Target: ASCH domain-containing protein.

Target sequence: MRAIKALFIRHGVERTPEGRSLLLLRDWLSPTQQVQFAKKGYFEVVGGETGKQYRIFAGTVTNVCEIDEKGRPKVGLCFRTLGELPIGDVMLAQKIALESCESSALAVAREFIPNGFAFRRSRLLG

Starting binder, the first parent sequence: MNEETKKKIKEKFEELMKNVDDLLSLGSSGEDEEEKRKKAQIAFQKMAELIHEFSQKELEEEN

The structures and binding outcomes described here all come from a structure prediction model; none has been measured.

**Design 1: M17->K**

Should M17->K be adopted in helix 1 of the binder, the target is predicted to be held equally tightly. The parent sequence stays as it is. M17 packs on the target's C101 and S104; K17 leaves them and lies against the target's W28 instead. Binder F13 also reaches W28, and binder M47 gains the target's A93. In exchange, the binder loses two hydrogen bonds to the target's D27, one from the backbone of M1 and one from the side chain of K6 to D27's backbone. These gains and losses may roughly cancel.

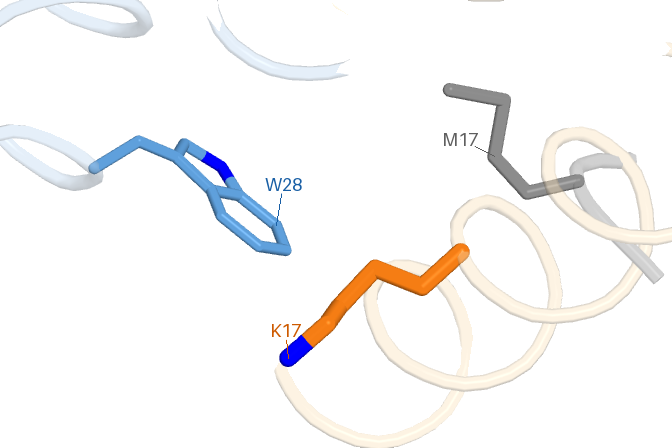
Close-up of M17->K with the old binder laid onto the new pose, the old side chain in gray, the new one in orange and the target's W28 in blue. Dashes in these pictures mark polar contacts in a single prediction; some don't hold up in repeat predictions, and the text doesn't count them.

**Design 2: R37->W and I51->E**

By the model's reckoning, the R37->W, I51->E variant is a far weaker binder than the running best, so neither substitution is kept. Both residues sit in helix 2. In the parent sequence, binder R37 lies near the target's R110, a like charge, while binder I51 packs on the target's D89, L92 and A93. The variant's pose is too uncertain for its new contacts to be read. A likely factor is E51, which would put a negative charge beside acidic D89 and nonpolar L92 and A93, but the pair does not separate its effect from that of W37.

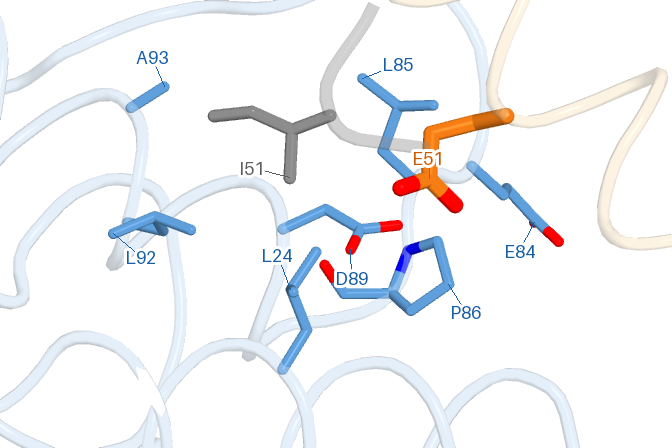
Close-up of I51->E with the variant laid onto the earlier design's pose, showing the target's L24, E84, L85, P86, D89, L92 and A93.

**Design 3: K6->R and E62->V**

Entry K6->R, E62->V — predicted effect: neutral for binding. The parent sequence is unchanged. In helix 1, binder K6 forms a salt bridge with the target's D27, a side-chain hydrogen bond to D27's backbone, and packing against D27 and W28. R6 keeps the positive charge but makes only marginal contact with D27. At the far end of helix 2, residue 62 has no steady target contact as either E or V. Binder M47 gains packing on the target's A93, though the contacts do not really explain why so much can be lost around D27 at no predicted cost.

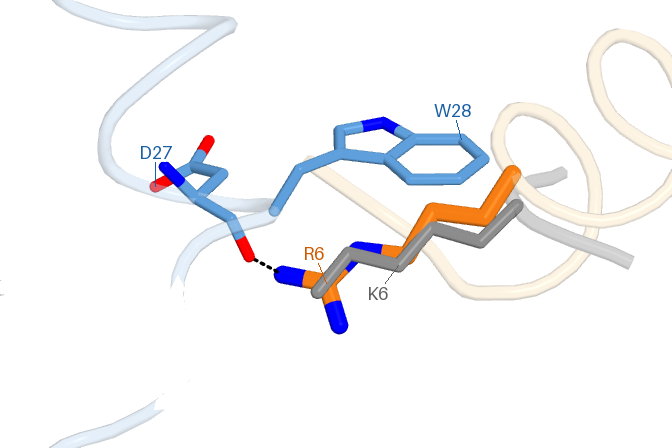
Close-up of K6->R with the target's D27 and W28.

**Design 4: A48->L and I51->N**

Assuming the binder acquires A48->L and I51->N, the complex with the target is predicted to be less stable. Both substitutions, in helix 2, are dropped. L48 packs on the target's T81, L85, V90 and A93, where A48 makes only slight contact. N51 stays on D89 and L92 and adds a side-chain hydrogen bond to D89's backbone, but gives up A93. Elsewhere, M1 loses its backbone hydrogen bond to the target's D27, and binder F44 loses T81. The polar side chain at 51 may suit this largely nonpolar patch poorly, although the two changes are not separated here.

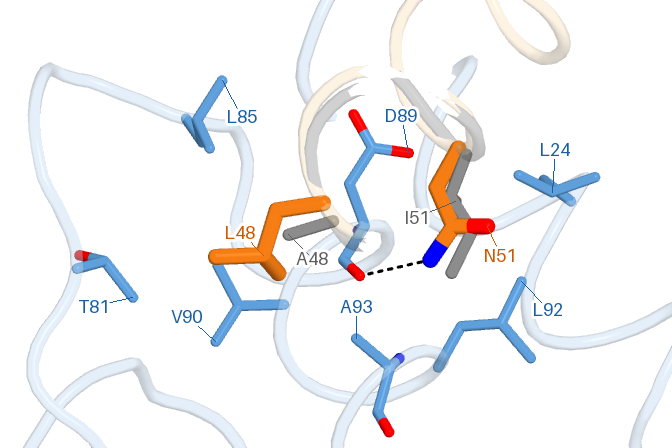
Close-up of I51->N and A48->L with the target's L24, T81, L85, D89, V90, L92 and A93.

**Design 5: S55->A**

What happens to predicted binding with S55->A is that it goes down, and S55 stays in the parent sequence. This helix 2 residue packs on the target's L24 and hydrogen-bonds to the target's D89. A55 still packs on L24 but cannot make the hydrogen bond. Binder I42 gains packing on the target's L82, which does not appear to compensate. The lost hydroxyl is the simplest explanation.

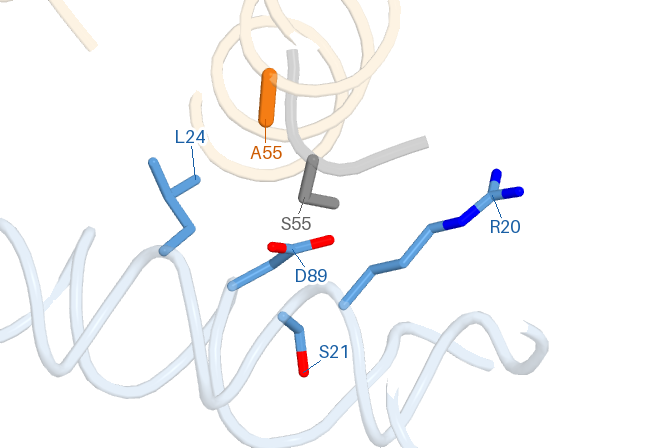
Close-up of S55->A with the target's R20, S21, L24 and D89.

**Design 6: F13->R and E62->D**

Against the target, the F13->R, E62->D form is predicted to perform on a par with the running best; the parent sequence stands. In helix 1, binder F13 packs on the target's I96. R13 packs on the target's W28 instead, and the whole pose shifts. Binder L16 and M17 also move onto W28, and binder L24 reaches the target's C101. The hydrogen bonds from M1 and K6 to D27 disappear, as does K6's packing there. Residue 62 has no steady contact before or after. New packing around W28 may offset what is lost at D27.

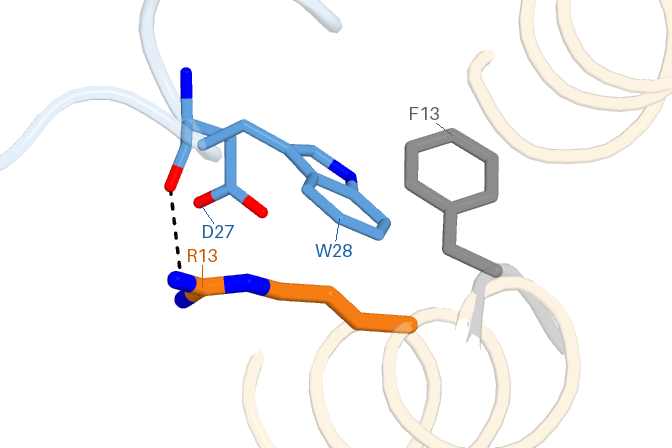
Close-up of F13->R with the old binder laid onto the new pose, showing the target's D27 and W28.

**Design 7: K10->V**

Should K10->V be adopted, the target is predicted to be held more tightly. V10 is carried forward into the new parent sequence. The residue lies in helix 1 and packs on the target's W28 both before and after, so the list of contacts hardly changes. What changes is the chemistry: a long, charged side chain gives way to a short, nonpolar one, which probably suits the broad aromatic face of W28 better.

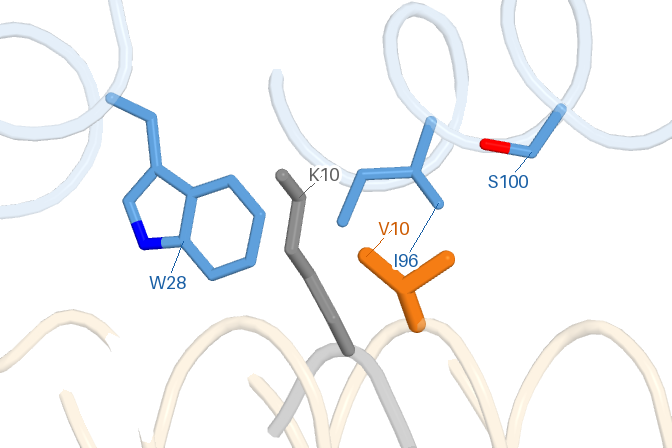
Close-up of K10->V with the target's W28, I96 and S100.

**Design 8: L24->Q**

By the model's reckoning, the L24->Q variant is as good a binder as the running best, and the parent sequence keeps L24. This binder leucine, near the end of helix 1, packs on the target's A107; Q24 scarcely reaches it. Swapping a nonpolar side chain for a polar one costs nothing visible here, which suggests that this single contact contributes little.

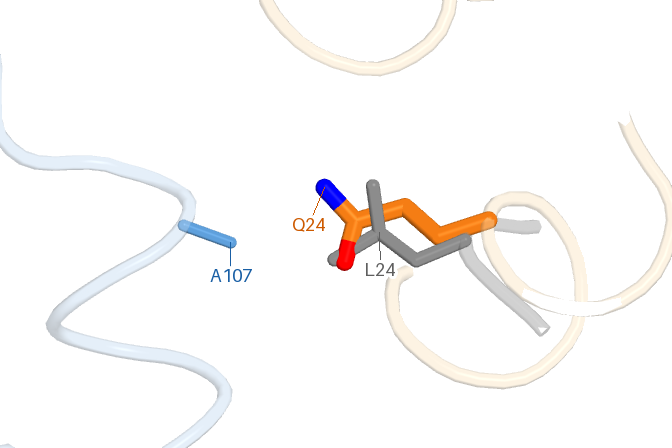
Close-up of L24->Q with the target's A107.

**Design 9: A48->L and E53->S**

Entry A48->L, E53->S — predicted effect: neutral for binding. Neither substitution is carried forward. Both are in helix 2. As in Design 4, L48 packs on the target's T81, L85, V90 and A93, while residue 53 has no steady target contact as either E or S. Around them, binder F44 and Q45 lose packing on T81, and binder H52 loses packing on D89. The larger leucine may simply trade its own contacts for those of its neighbors.

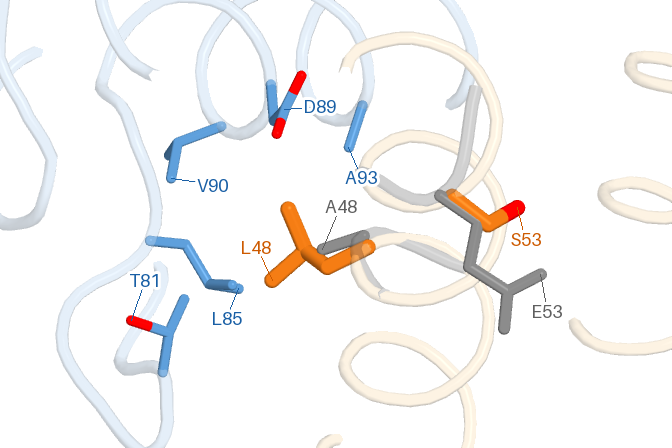
Close-up of A48->L and E53->S with the target's T81, L85, D89, V90 and A93.

**Design 10: Q56->Y**

Assuming the binder acquires Q56->Y, the complex with the target is predicted to be less stable, so Q56 remains. In helix 2, its side chain hydrogen-bonds to the backbone of the target's P17 and packs on P17 and R20. Y56 keeps only R20. Hydrogen bonds from binder D21 to the target's S104 and from binder Q41 to the backbone of R80 also vanish, along with H52's packing on L85. M1, I42 and F44 gain packing on the target's L24, L82 and V90. The bulkier aromatic ring seems a poor substitute for glutamine's polar reach.

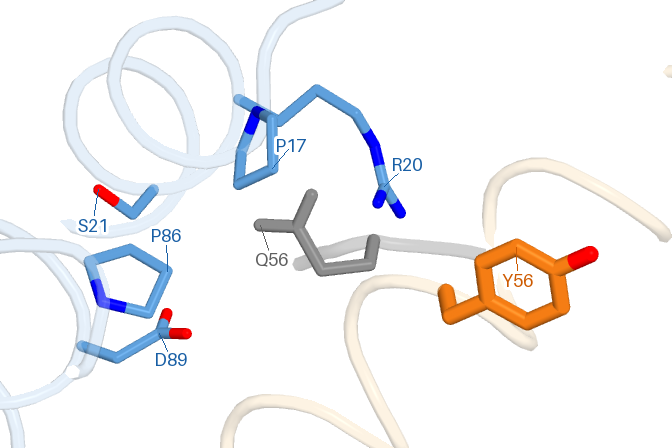
Close-up of Q56->Y with the target's P17, R20, S21, P86 and D89.

**Design 11: V10->F and A40->Q**

What happens to predicted binding with V10->F and A40->Q is that it goes down; V10 and A40 stay. In helix 1, V10 packs on the target's W28, but F10 only grazes it. In helix 2, A40 packs on the target's V108, whereas Q40 turns to S104, packing on it and forming a hydrogen bond. Binder K6 loses its salt bridge with D27, F13 loses A93 and E14 loses C101, while M1, F44 and M47 gain packing on L24, A97 and A93. Phenylalanine may be too large for the space valine fills, but A40->Q could share the blame.

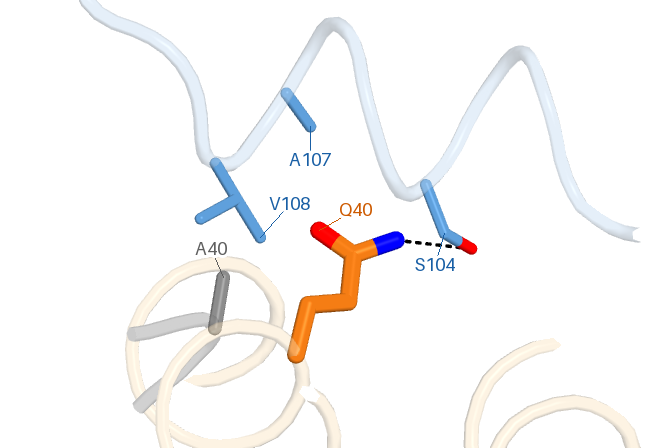
Close-up of A40->Q with the target's S104, A107 and V108.

**Design 12: I51->S**

Against the target, the I51->S form is predicted to perform far worse than the running best, and I51 is retained. This helix 2 isoleucine packs on the target's D89, L92 and A93. S51 gains a hydrogen bond to D89 but no longer packs on L92 or A93. Binder M1 gains the target's L24, and E14 loses C101. Here residue 51 changes alone, and the likely reason is the loss of nonpolar bulk, which one added hydrogen bond does not repay.

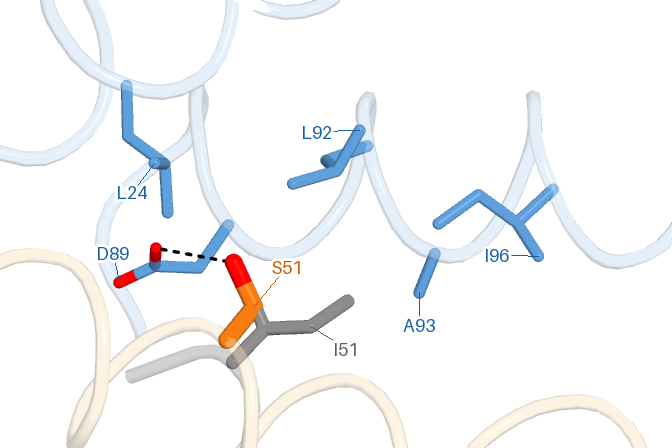
Close-up of I51->S with the target's L24, D89, L92, A93 and I96.

**Design 13: K36->I**

Should K36->I be adopted, the target is predicted to be held more tightly. I36 joins V10 in the new parent sequence. Residue 36, in helix 2, has no steady target contact as either lysine or isoleucine. The only listed change is that binder E14 loses its packing on the target's C101. The contacts therefore do not explain the gain.

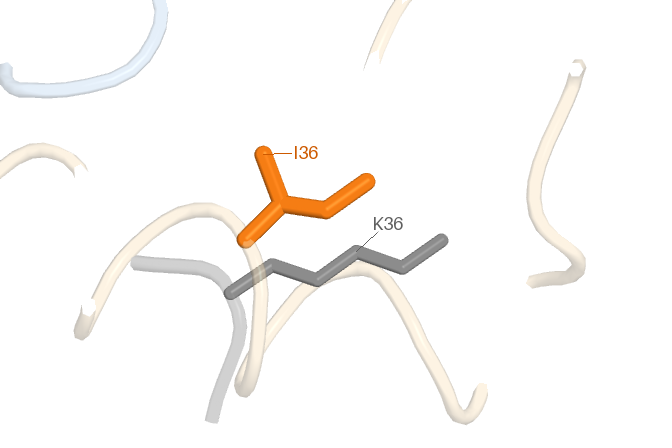
Close-up of K36->I, with no target residue close enough to be drawn.

**Design 14: S55->F**

By the model's reckoning, the S55->F variant is a far weaker binder than the running best, and S55 stays. F55 packs on the target's R20 and L24 but loses the hydrogen bond to D89. F13, E14 and I51 gain packing on A97, C101 and A93; binder V20 and D21 lose contact with S104, and A40 loses A107. As with alanine, the hydroxyl is gone, and the added bulk may make matters worse.

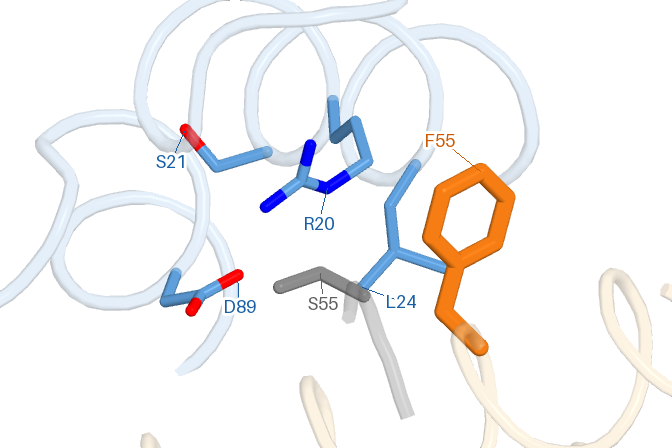
Close-up of S55->F with the target's R20, S21, L24 and D89.

**Design 15: K6->R and E58->L**

Entry K6->R, E58->L — predicted effect: unfavorable for binding. The parent sequence is unchanged. This time R6 preserves the salt bridge with D27, the side-chain hydrogen bond to D27's backbone and the packing on W28. In helix 2, E58 makes slight contact with the target's R20, while L58 packs on the target's L24. Binder I51 gains A93. Losing a negative charge near R20 could matter, but the contacts do not settle the cause.

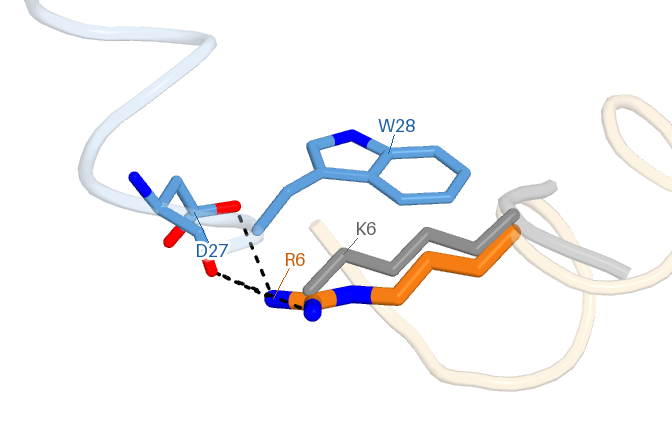
Close-up of K6->R with the target's D27 and W28.

**Design 16: M17->F and E62->L**

Assuming the binder acquires M17->F and E62->L, the complex with the target is predicted to be more stable. Both substitutions enter the parent sequence. In helix 1, M17 packs on the target's C101 and S104; F17 keeps both and adds A97 and V108. Residue 62 still has no steady target contact. F13 gains A97, E14 gains C101 and Q41 gains V108, while D21 loses its hydrogen bond to S104 and Q41 its bond to the backbone of R80. The larger aromatic side chain plausibly covers more nonpolar surface, though E62->L is not tested separately.

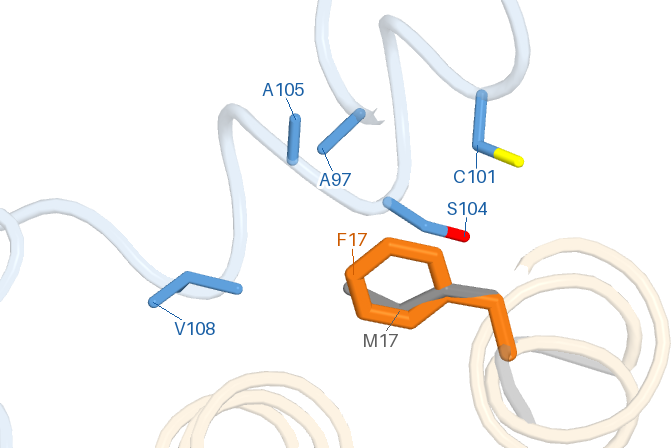
Close-up of M17->F with the target's A97, C101, S104, A105 and V108.

**The resulting binder**

The last parent sequence is the best overall, combining K10->V, K36->I, M17->F and E62->L. It is predicted to bind far better than the starting binder.

Final sequence: MNEETKKKIVEKFEELFKNVDDLLSLGSSGEDEEEIRKKAQIAFQKMAELIHEFSQKELEELN

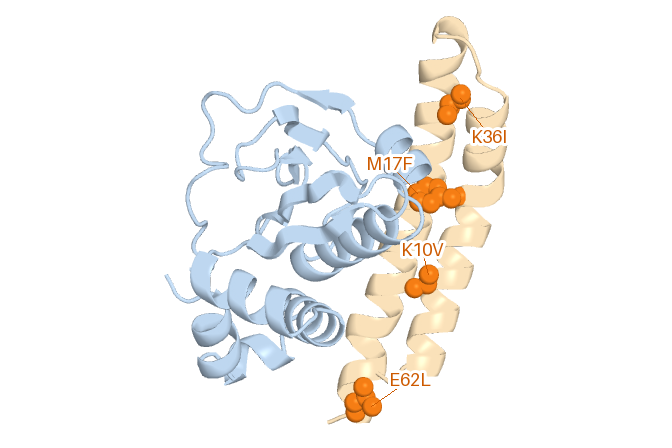
The whole final complex, with the target in pale blue, the binder in pale orange and the side chains that differ from the start as orange spheres.

**What this target wants from a binder**

The predictions favor a nonpolar residue at binder position 51, against the target's L92 and A93. Serine alone is far worse there, and glutamate and asparagine both appear in weakened pairs. Position 55 favors a small side chain with a hydroxyl, able to reach D89: alanine and phenylalanine both fall short. Position 56 favors glutamine, which bonds to P17's backbone, over tyrosine.

On helix 1, position 10 favors compact, nonpolar valine against W28 over lysine; phenylalanine looks less suitable, though it was only tried alongside A40->Q. Position 17 appears to favor a large aromatic side chain near A97, C101, S104 and V108, with the caveat that E62->L came with it. Lysine there is merely neutral.

Other positions give softer guidance. K6 is a sensible default beside D27, since arginine brings no gain in either pair. Binder L24 tolerates glutamine, and leucine at 48 adds contacts without a predicted benefit. Isoleucine at 36 is favored for reasons the interface does not show. Above all, the predictions advise against putting polar groups on the L92 and A93 patch, or giving up the hydrogen bonds to D89 and P17 for extra bulk.